# Side-chain edits in a minibinder for a YARHG domain-containing protein

Target, a YARHG domain-containing protein from Litoreibacter: MKYLTLLLIALIPLPALADDPCADLWWSRNHLFDQAGYCFASPLGQSAFYNGDCTTSTAPTLSPGATNTVSAIREEEARWGCDVDTNNTYLDLDRIDLRRKLVDVAVNDGLESSCLGYRGADIAVFAGANEQTAQIGRIRAGDTIGLAHYSMFEGWQFVSYGSVDSGSPSPLLGWVNVDFWAQCEAVAG

Starting binder, 66 residues: SHLELMAANLKPRLPGVLRVYVRKGDKASARASIERYRRHFSPAARDYPALVARFDAFLDEQAARL

The predicted pose of the binder on its target:
């Protein structure tokens, strides 16, 4: 019985934050270009993003926040030695339908940490690092909260979250402005 | 550099994780987490030695509190 208890603790999976950092960085940078109306020419860009409403085939005008985020992502791509093959039509990245709802993106830092068994009050999850953006979800007691990104926006964090059930869908994604660590039953990372 | 911003984001993340490990009496996992952060940032020392040294000093402070 005591070995079974230890096995159950050791078998609790980390949240599904195991996206390829290079795929995440590539998609996140290009999501900002897509939002600015960029017309993708590569097979991967055309497959990952909708070109039907694009407005420019050259460098689009980005907001200051998006410009800073693109710069940070390019530095991380360089640090990881990323080489995403844009001649493919498939990107190994989960939850693209959820990611398309995002107003702001974060920078995958490759350093995952998880809150297991969150026990605080509900946390509103937003499409961007601003309470005026759409609320796209809610973190509830019992959820796992994963952190694998750093934010360009003070006070905001980009998280994955959800129930840790066998056979459940991939975790949800979004922006929170609440420190949740004091409310974790356990951590991994 | 944006590495300073990454370091600033990692500094509150690690104490949050460590507080839970310490509460549960799992100092081995706490030390492993500190060394994971050290390894993650150490390649930047070639181009950003002062930043890495400050981050290592922060990690040493966290380790000393275990």
């Amino acid at each position: 019985m005591k070995y079974l208890t230890l096995l159950l603790i050791a078998l609790i999976p980390l949240p599904a934050l195991a996206d390829d950092p290079c795929a995440d960085l590539w998609w996140s940078r290009n999501h900002l270009f897509d939002q600015a109306g960029y017309c993708f020419a590569s097979p991967l860009g055309q497959s990952a993003f909708y070109n039907g409403d694009c407005t420019t085939s050259t460098a689009p005008t980005l907001s200051p926040g998006a410009t800073n985020t693109v710069s940070a992502i390019r530095e991380e791509e360089a640090r990881w030695g990323c080489d995403v093959d844009t001649n493919n039509t498939y990107l190994d990245l989960d939850r693209i339908d959820l990611r398309r709802k995002l107003v702001d993106v974060a920078v995958n830092d490759g350093l995952e940490s998880s809150c297991l068994g969150y026990r605080g009050a509900d946390i509103a999850v937003f499409a961007g690092a601003n309470e005026q953006t759409a609320q796209i979800g809610r973190i509830r007691a019992g959820d796992t909260i994963g952190l694998a990104h750093y934010s360009m926006f003070e006070g905001w964090q980009f998280v994955s979250y959800g129930s840790v059930d066998s056979g459940s869908p991939s975790p949800l994604l979004g922006w929170v402005n609440v420190d949740f660590w004091a409310q974790c039953e356990a951590v991994a990372g | 550099s944006h590495l300073e911003l990454m370091a600033a984001n990692l500094k509150p993340r690690l104490p949050g994780v460590l507080r839970v490990y310490v509460r549960k009496g799992d100092k081995a996992s706490a030390r492993a987490s500190i060394e994971r952060y050290r390894r993650h940032f150490s390649p930047a020392a070639r181009d950003y030695p002062a930043l890495v040294a400050r981050f290592d000093a922060f990690l040493d402070e966290q380790a000393a509190r275990l």

The binder's first two helices face a site made largely of loops and strands. The target offers nonpolar side chains (Leu111, Leu147, Met152, Trp181, Val187), charged ones (Glu76, Arg79, Asp109) and exposed backbone. All structures and binding changes here come from computation on predicted interfaces, not from measurement. Each mutant is compared with the parent, the best design so far.

## 1. R36V

Problem: What does R36V, in the binder's helix 2, do?

Solution: Predicted binding is much weaker. Arg36 rests against target Leu111 and hydrogen-bonds to the target's Glu112 backbone. Valine's side chain cannot make that bond, a possible cause, though the mutant cannot be placed reliably.

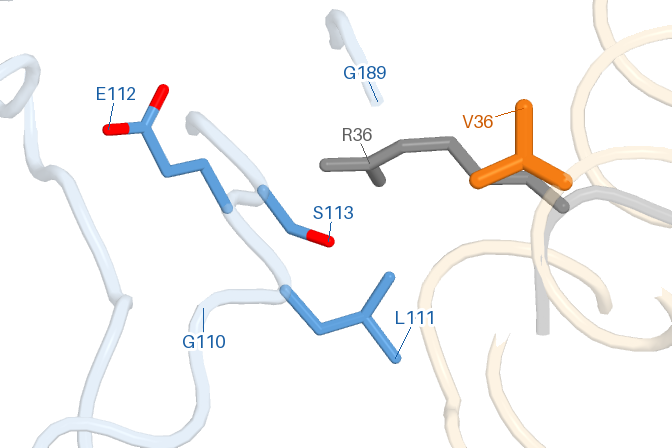
R36V overlaid on the parent's pose near target Leu111 and Glu112, with the old side chain gray, the new one orange and target residues blue. The close-ups each come from a single predicted structure, whose polar contacts are dashed; only those that persist from model to model count as bonds in the text.

## 2. L10V and R13L

Problem: How do L10V and R13L fare together in helix 1?

Solution: They make predicted binding much weaker, leaving no dependable pose. In the parent, Leu10 touches target Leu111, while Arg13 forms a salt bridge with target Asp109 and bonds to target backbone. Leucine cannot supply those polar contacts, but neither edit is isolated.

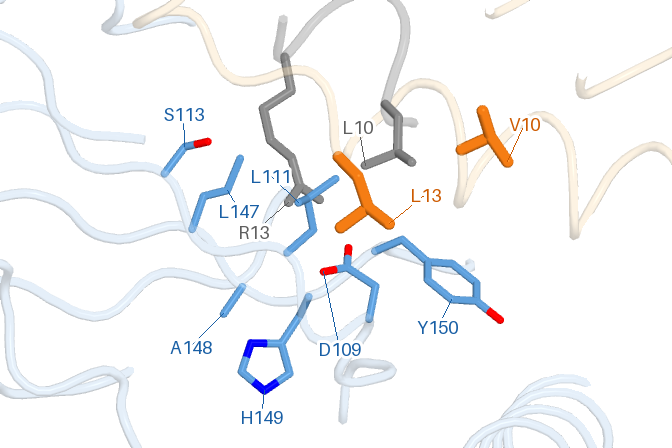
L10V and R13L overlaid on the parent's pose near target Asp109, Leu111 and Leu147.

## 3. R13E

Problem: What follows from reversing a charge with R13E?

Solution: Much weaker binding is predicted. Glu13 touches only target Trp181, giving up arginine's salt bridge and backbone bonds, and binder Leu10 leaves target Leu111. Repulsion from target Asp109 may contribute.

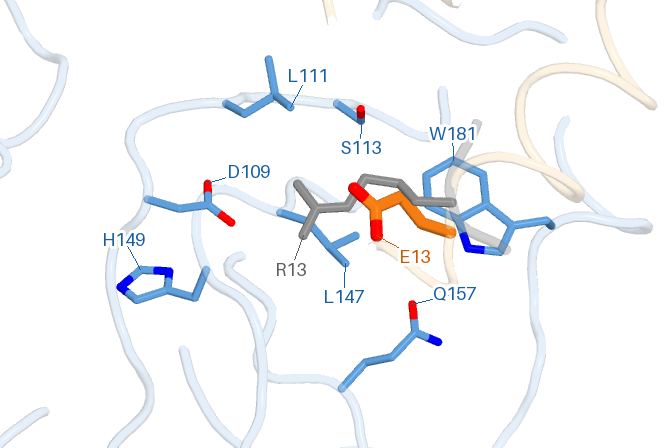
R13E near target Asp109, Leu111 and Trp181.

## 4. P43E

Problem: Does P43E, in helix 2, change binding?

Solution: Predicted binding is stronger, and this mutant becomes the parent. Neither residue holds a steady target contact. Elsewhere, binder His2 gains a bond to target Glu76, and binder Ala44 meets target Arg79, although binder Met6 and His40 each lose a contact. Replacing proline may let the helix settle differently.

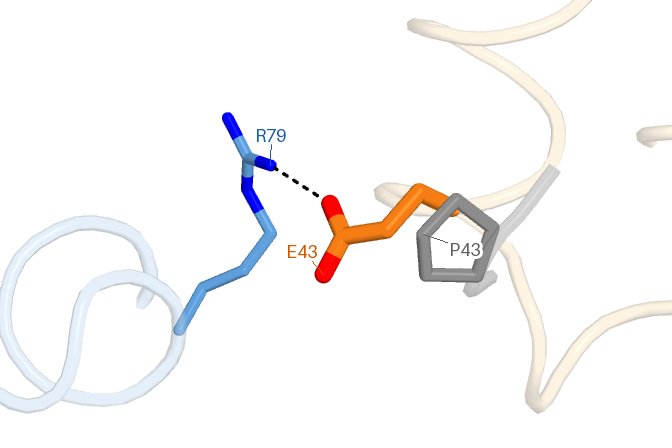
P43E near target Arg79.

## 5. R23L

Problem: What happens with R23L, late in helix 1?

Solution: Predicted binding becomes much weaker. Arg23 hydrogen-bonds to the backbone of target Cys184 and Glu185, whereas Leu23 finds no lasting partner. Binder Tyr21 also loses its bond to target Gly189, suggesting that arginine pins this end of the helix.

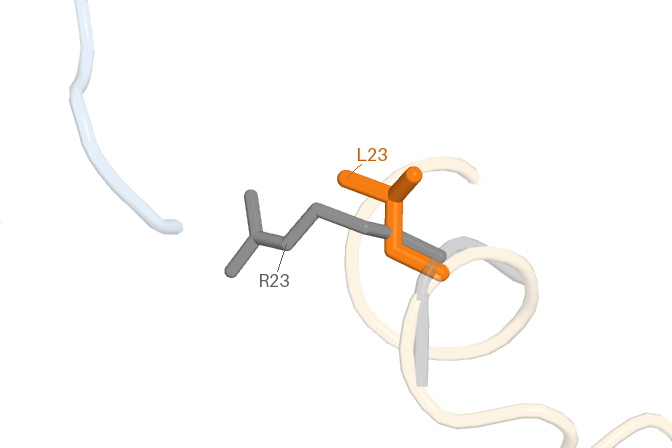
R23L, with the parent overlaid on the mutant's pose and no target residue close enough to draw.

## 6. L5I and R19E

Problem: What comes of combining L5I and R19E in helix 1?

Solution: The pair gives stronger predicted binding, and both edits are carried forward. Ile5 lies against target Tyr150 and Met152, as leucine does. Arg19 only grazes target Asp179 and Trp181, and Glu19 makes no steady contact. The contacts do not explain the gain, and neither edit can take sole credit.

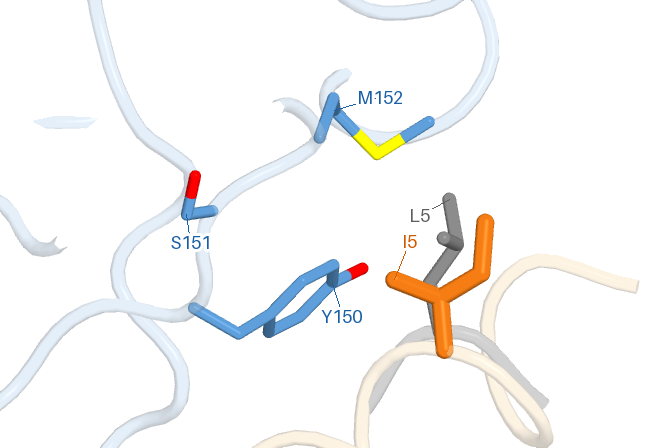
L5I beside target Tyr150 and Met152.

## 7. I5Y

Problem: How does an aromatic ring, introduced by I5Y, compare?

Solution: Predicted binding is about the same, so the parent stays. Tyr5 meets the same target residues, Tyr150 and Met152, while binder His2 loses a bond to target Glu75. Extra bulk seems tolerated but unrewarded.

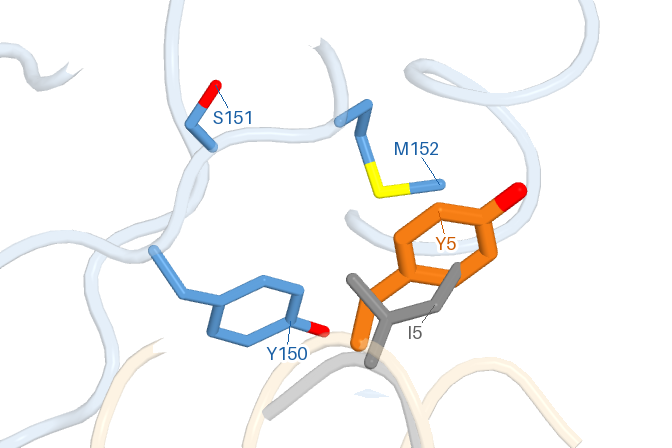
I5Y beside target Tyr150 and Met152.

## 8. M6Y and H40N

Problem: What do M6Y in helix 1 and H40N in helix 2 do together?

Solution: Weaker binding is predicted. Tyr6 retains methionine's contacts with target Asp109 and Tyr150. Asn40 keeps histidine's bond to the target's Asp109 backbone but no longer touches target Gly110. Binder His2 and Ile5 also lose contacts. Either edit could be responsible.

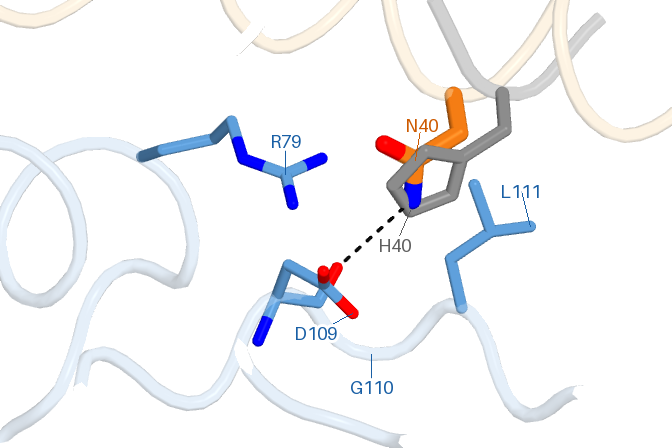
H40N near target Asp109, Gly110 and Leu111.

## 9. R13N and S33K

Problem: How does R13N fare alongside S33K in helix 2?

Solution: This mutant's predicted binding is much weaker. Asn13 bonds to target Gln157 but lacks arginine's salt bridge and three backbone partners. Lys33 keeps serine's bond to target Gly189 and adds bonds to target Glu112 and Ser113. The losses may outweigh the gains, though the two edits' effects cannot be separated.

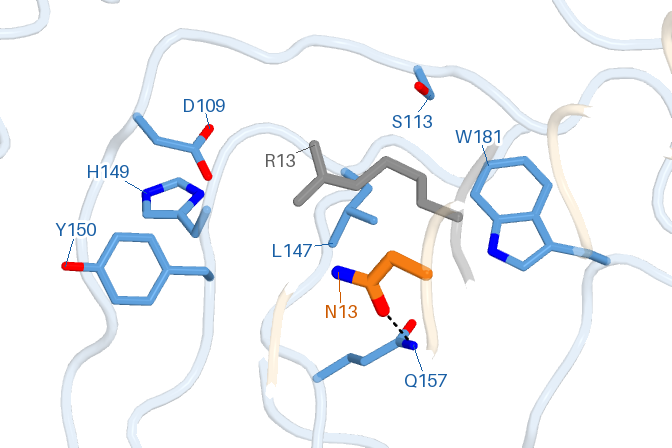
R13N near target Asp109, Leu147 and Gln157.

## 10. H40R

Problem: Does the longer, positive side chain of H40R matter?

Solution: Predicted binding is essentially unchanged, and the edit is not kept. Arg40 preserves the bond to the target's Asp109 backbone, adding a salt bridge with target Glu76 and contact with target Trp80. Binder His2 loses its own bond to that glutamate, so the changes may cancel.

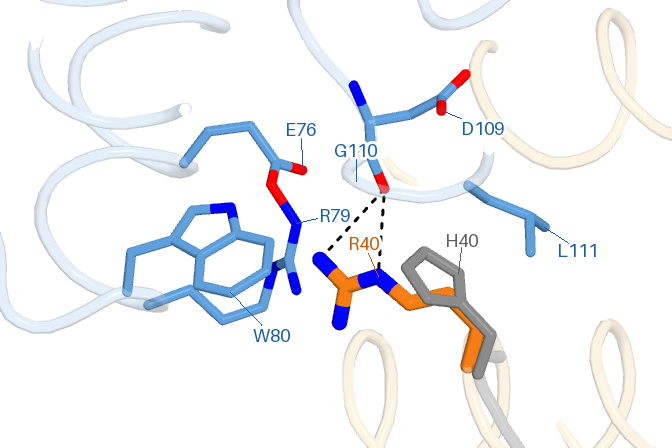
H40R near target Glu76, Trp80 and Asp109.

## 11. R13T

Problem: What is the effect of a small, polar substitute, R13T?

Solution: Predicted binding stays about level, and the parent is retained. Thr13 still lies against target Leu147 and Trp181, but arginine's salt bridge and backbone bonds disappear. The contacts do not explain why threonine escapes a penalty.

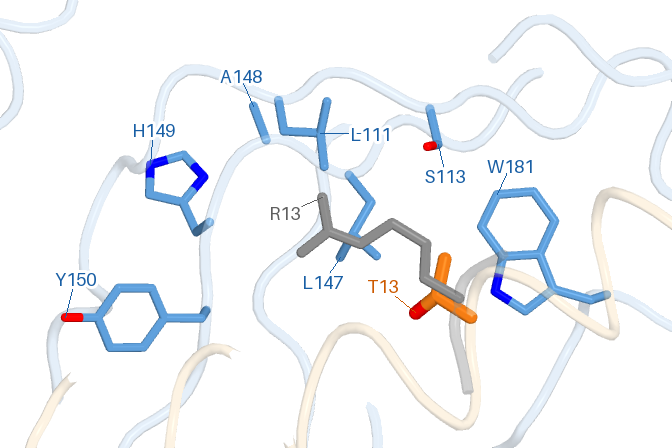
R13T near target Leu147 and Trp181.

## 12. Y37R

Problem: What does Y37R do in helix 2?

Solution: It leaves predicted binding much weaker. Tyr37 covers target Leu111 and hydrogen-bonds to target Ser113, while Arg37 reaches the target's Gly189 backbone instead. Binder Arg13 loses several contacts too, so the ring may help organize its neighbourhood.

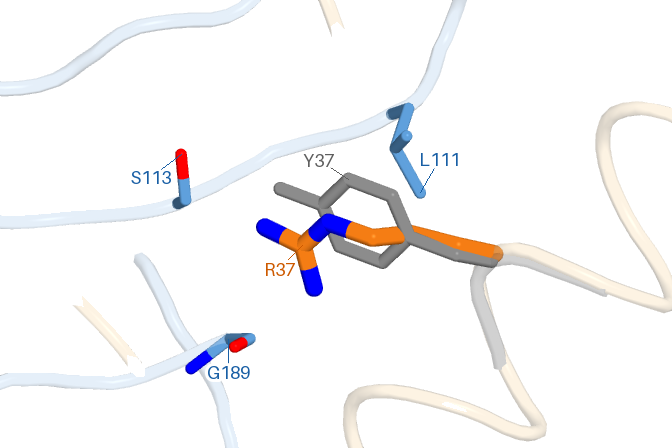
Y37R near target Leu111, Ser113 and Gly189.

## 13. R13I

Problem: How does the branched, nonpolar side chain of R13I fare?

Solution: Binding is predicted to be much weaker, with no reliable placement. Isoleucine cannot reproduce arginine's bonds to target Asp109 and nearby backbone. Yet threonine does without them, so isoleucine's greater bulk or missing hydroxyl may be the difference.

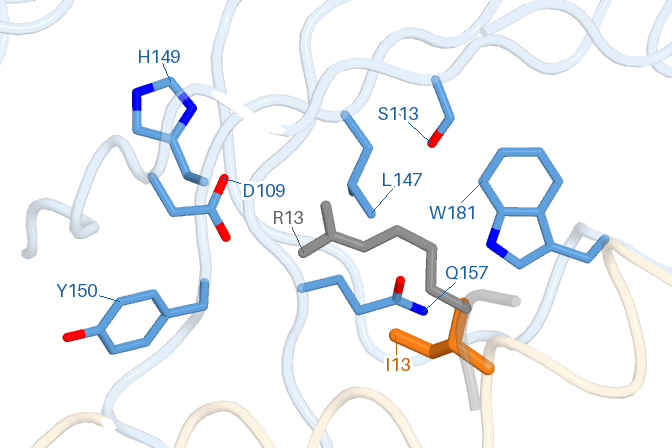
R13I near target Asp109, Leu147 and Trp181.

## 14. S33Y

Problem: What results from enlarging a helix 2 residue with S33Y?

Solution: The result is much weaker predicted binding. Tyr33 reaches target Ser113 and Val187 but gives up serine's bond to the target's Gly189 backbone. Binder Tyr21 loses that same partner, suggesting that the ring displaces the end of the target chain.

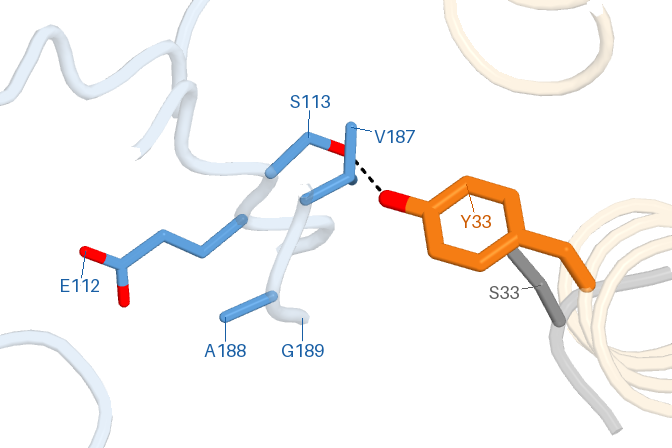
S33Y near target Ser113, Val187 and Gly189.

## 15. N9E

Problem: Does adding a charge to helix 1 with N9E alter binding?

Solution: Predicted binding is weaker. Glu9 stays against target Tyr150 but loses the bond to the target's Ser151 backbone. A likely reason is that asparagine's amide can donate a hydrogen bond, which charged glutamate cannot.

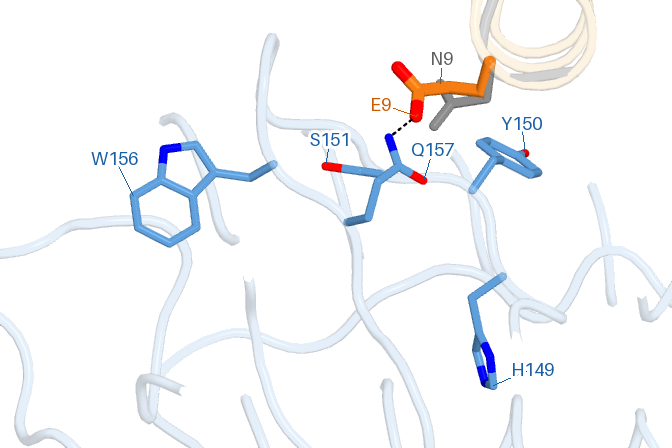
N9E near target Tyr150 and Ser151.

## 16. P12Q

Problem: What happens with P12Q in helix 1?

Solution: Stronger binding is predicted, and the edit joins the parent. Pro12 only brushes target Trp181, and Gln12 has no steady partner, so contacts do not explain the gain. Glutamine restores the backbone NH that proline lacks, which may steady the helix.

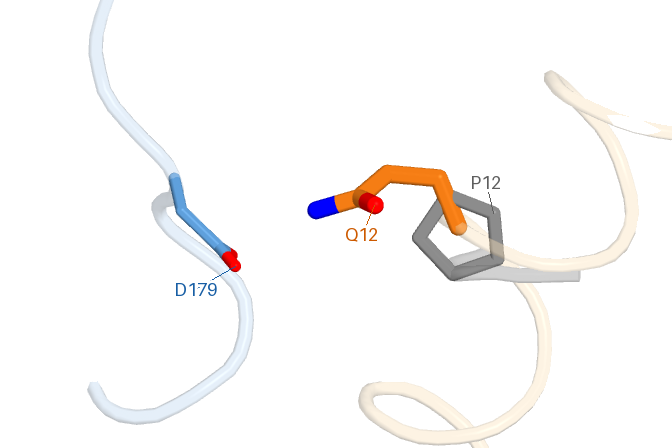
P12Q near target Asp179.

## 17. H2S

Problem: How does H2S, at the start of helix 1, compare?

Solution: Predicted binding is comparable, so the parent stays. His2 leans on target Ala72 and Glu75. Ser2 keeps the first contact and hydrogen-bonds to the glutamate, apparently an even trade.

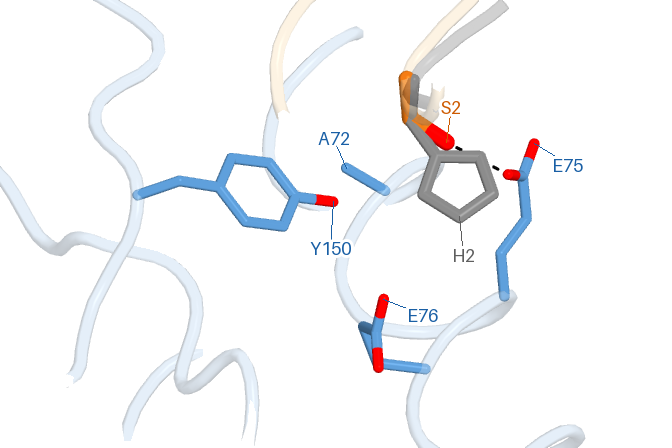
H2S near target Ala72 and Glu75.

## The overall best design

The best design carries L5I, P12Q, R19E and P43E: SHLEIMAANLKQRLPGVLEVYVRKGDKASARASIERYRRHFSEAARDYPALVARFDAFLDEQAARL

Its predicted binding is much stronger than the starting binder's. In its confidently modelled interface, binder Glu43 forms a salt bridge with target Arg79, as does binder Lys24 with target Glu185.

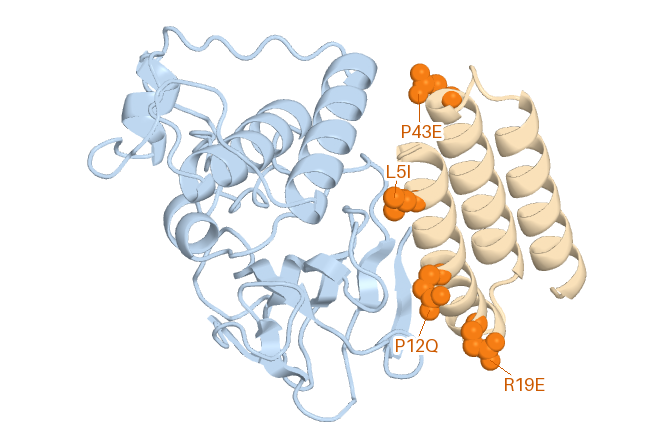
The final complex, with the target pale blue, the binder pale orange and the changed side chains as orange spheres.

## What this target wants

The predictions favor side chains that hydrogen-bond to exposed target backbone: binder Asn9, Arg23, Arg36 and the small Ser33. Binder Tyr37 supplies both a packing ring and a hydroxyl. Binder Arg13 makes the richest contacts, although threonine does about as well. Nonpolar packing comes from binder Ile5, Met6, Leu10, Val17 and Val20, the last two untested.

Binder positions 2, 5 and 40 tolerate some variation. The predicted gains come from mutants that largely preserve the central contacts, including those replacing helical prolines at 12 and 43. The predictions disfavor nonpolar replacements at binder positions 13, 23 and 36, glutamate at 9 or 13, a bulky ring at 33 and arginine at 37.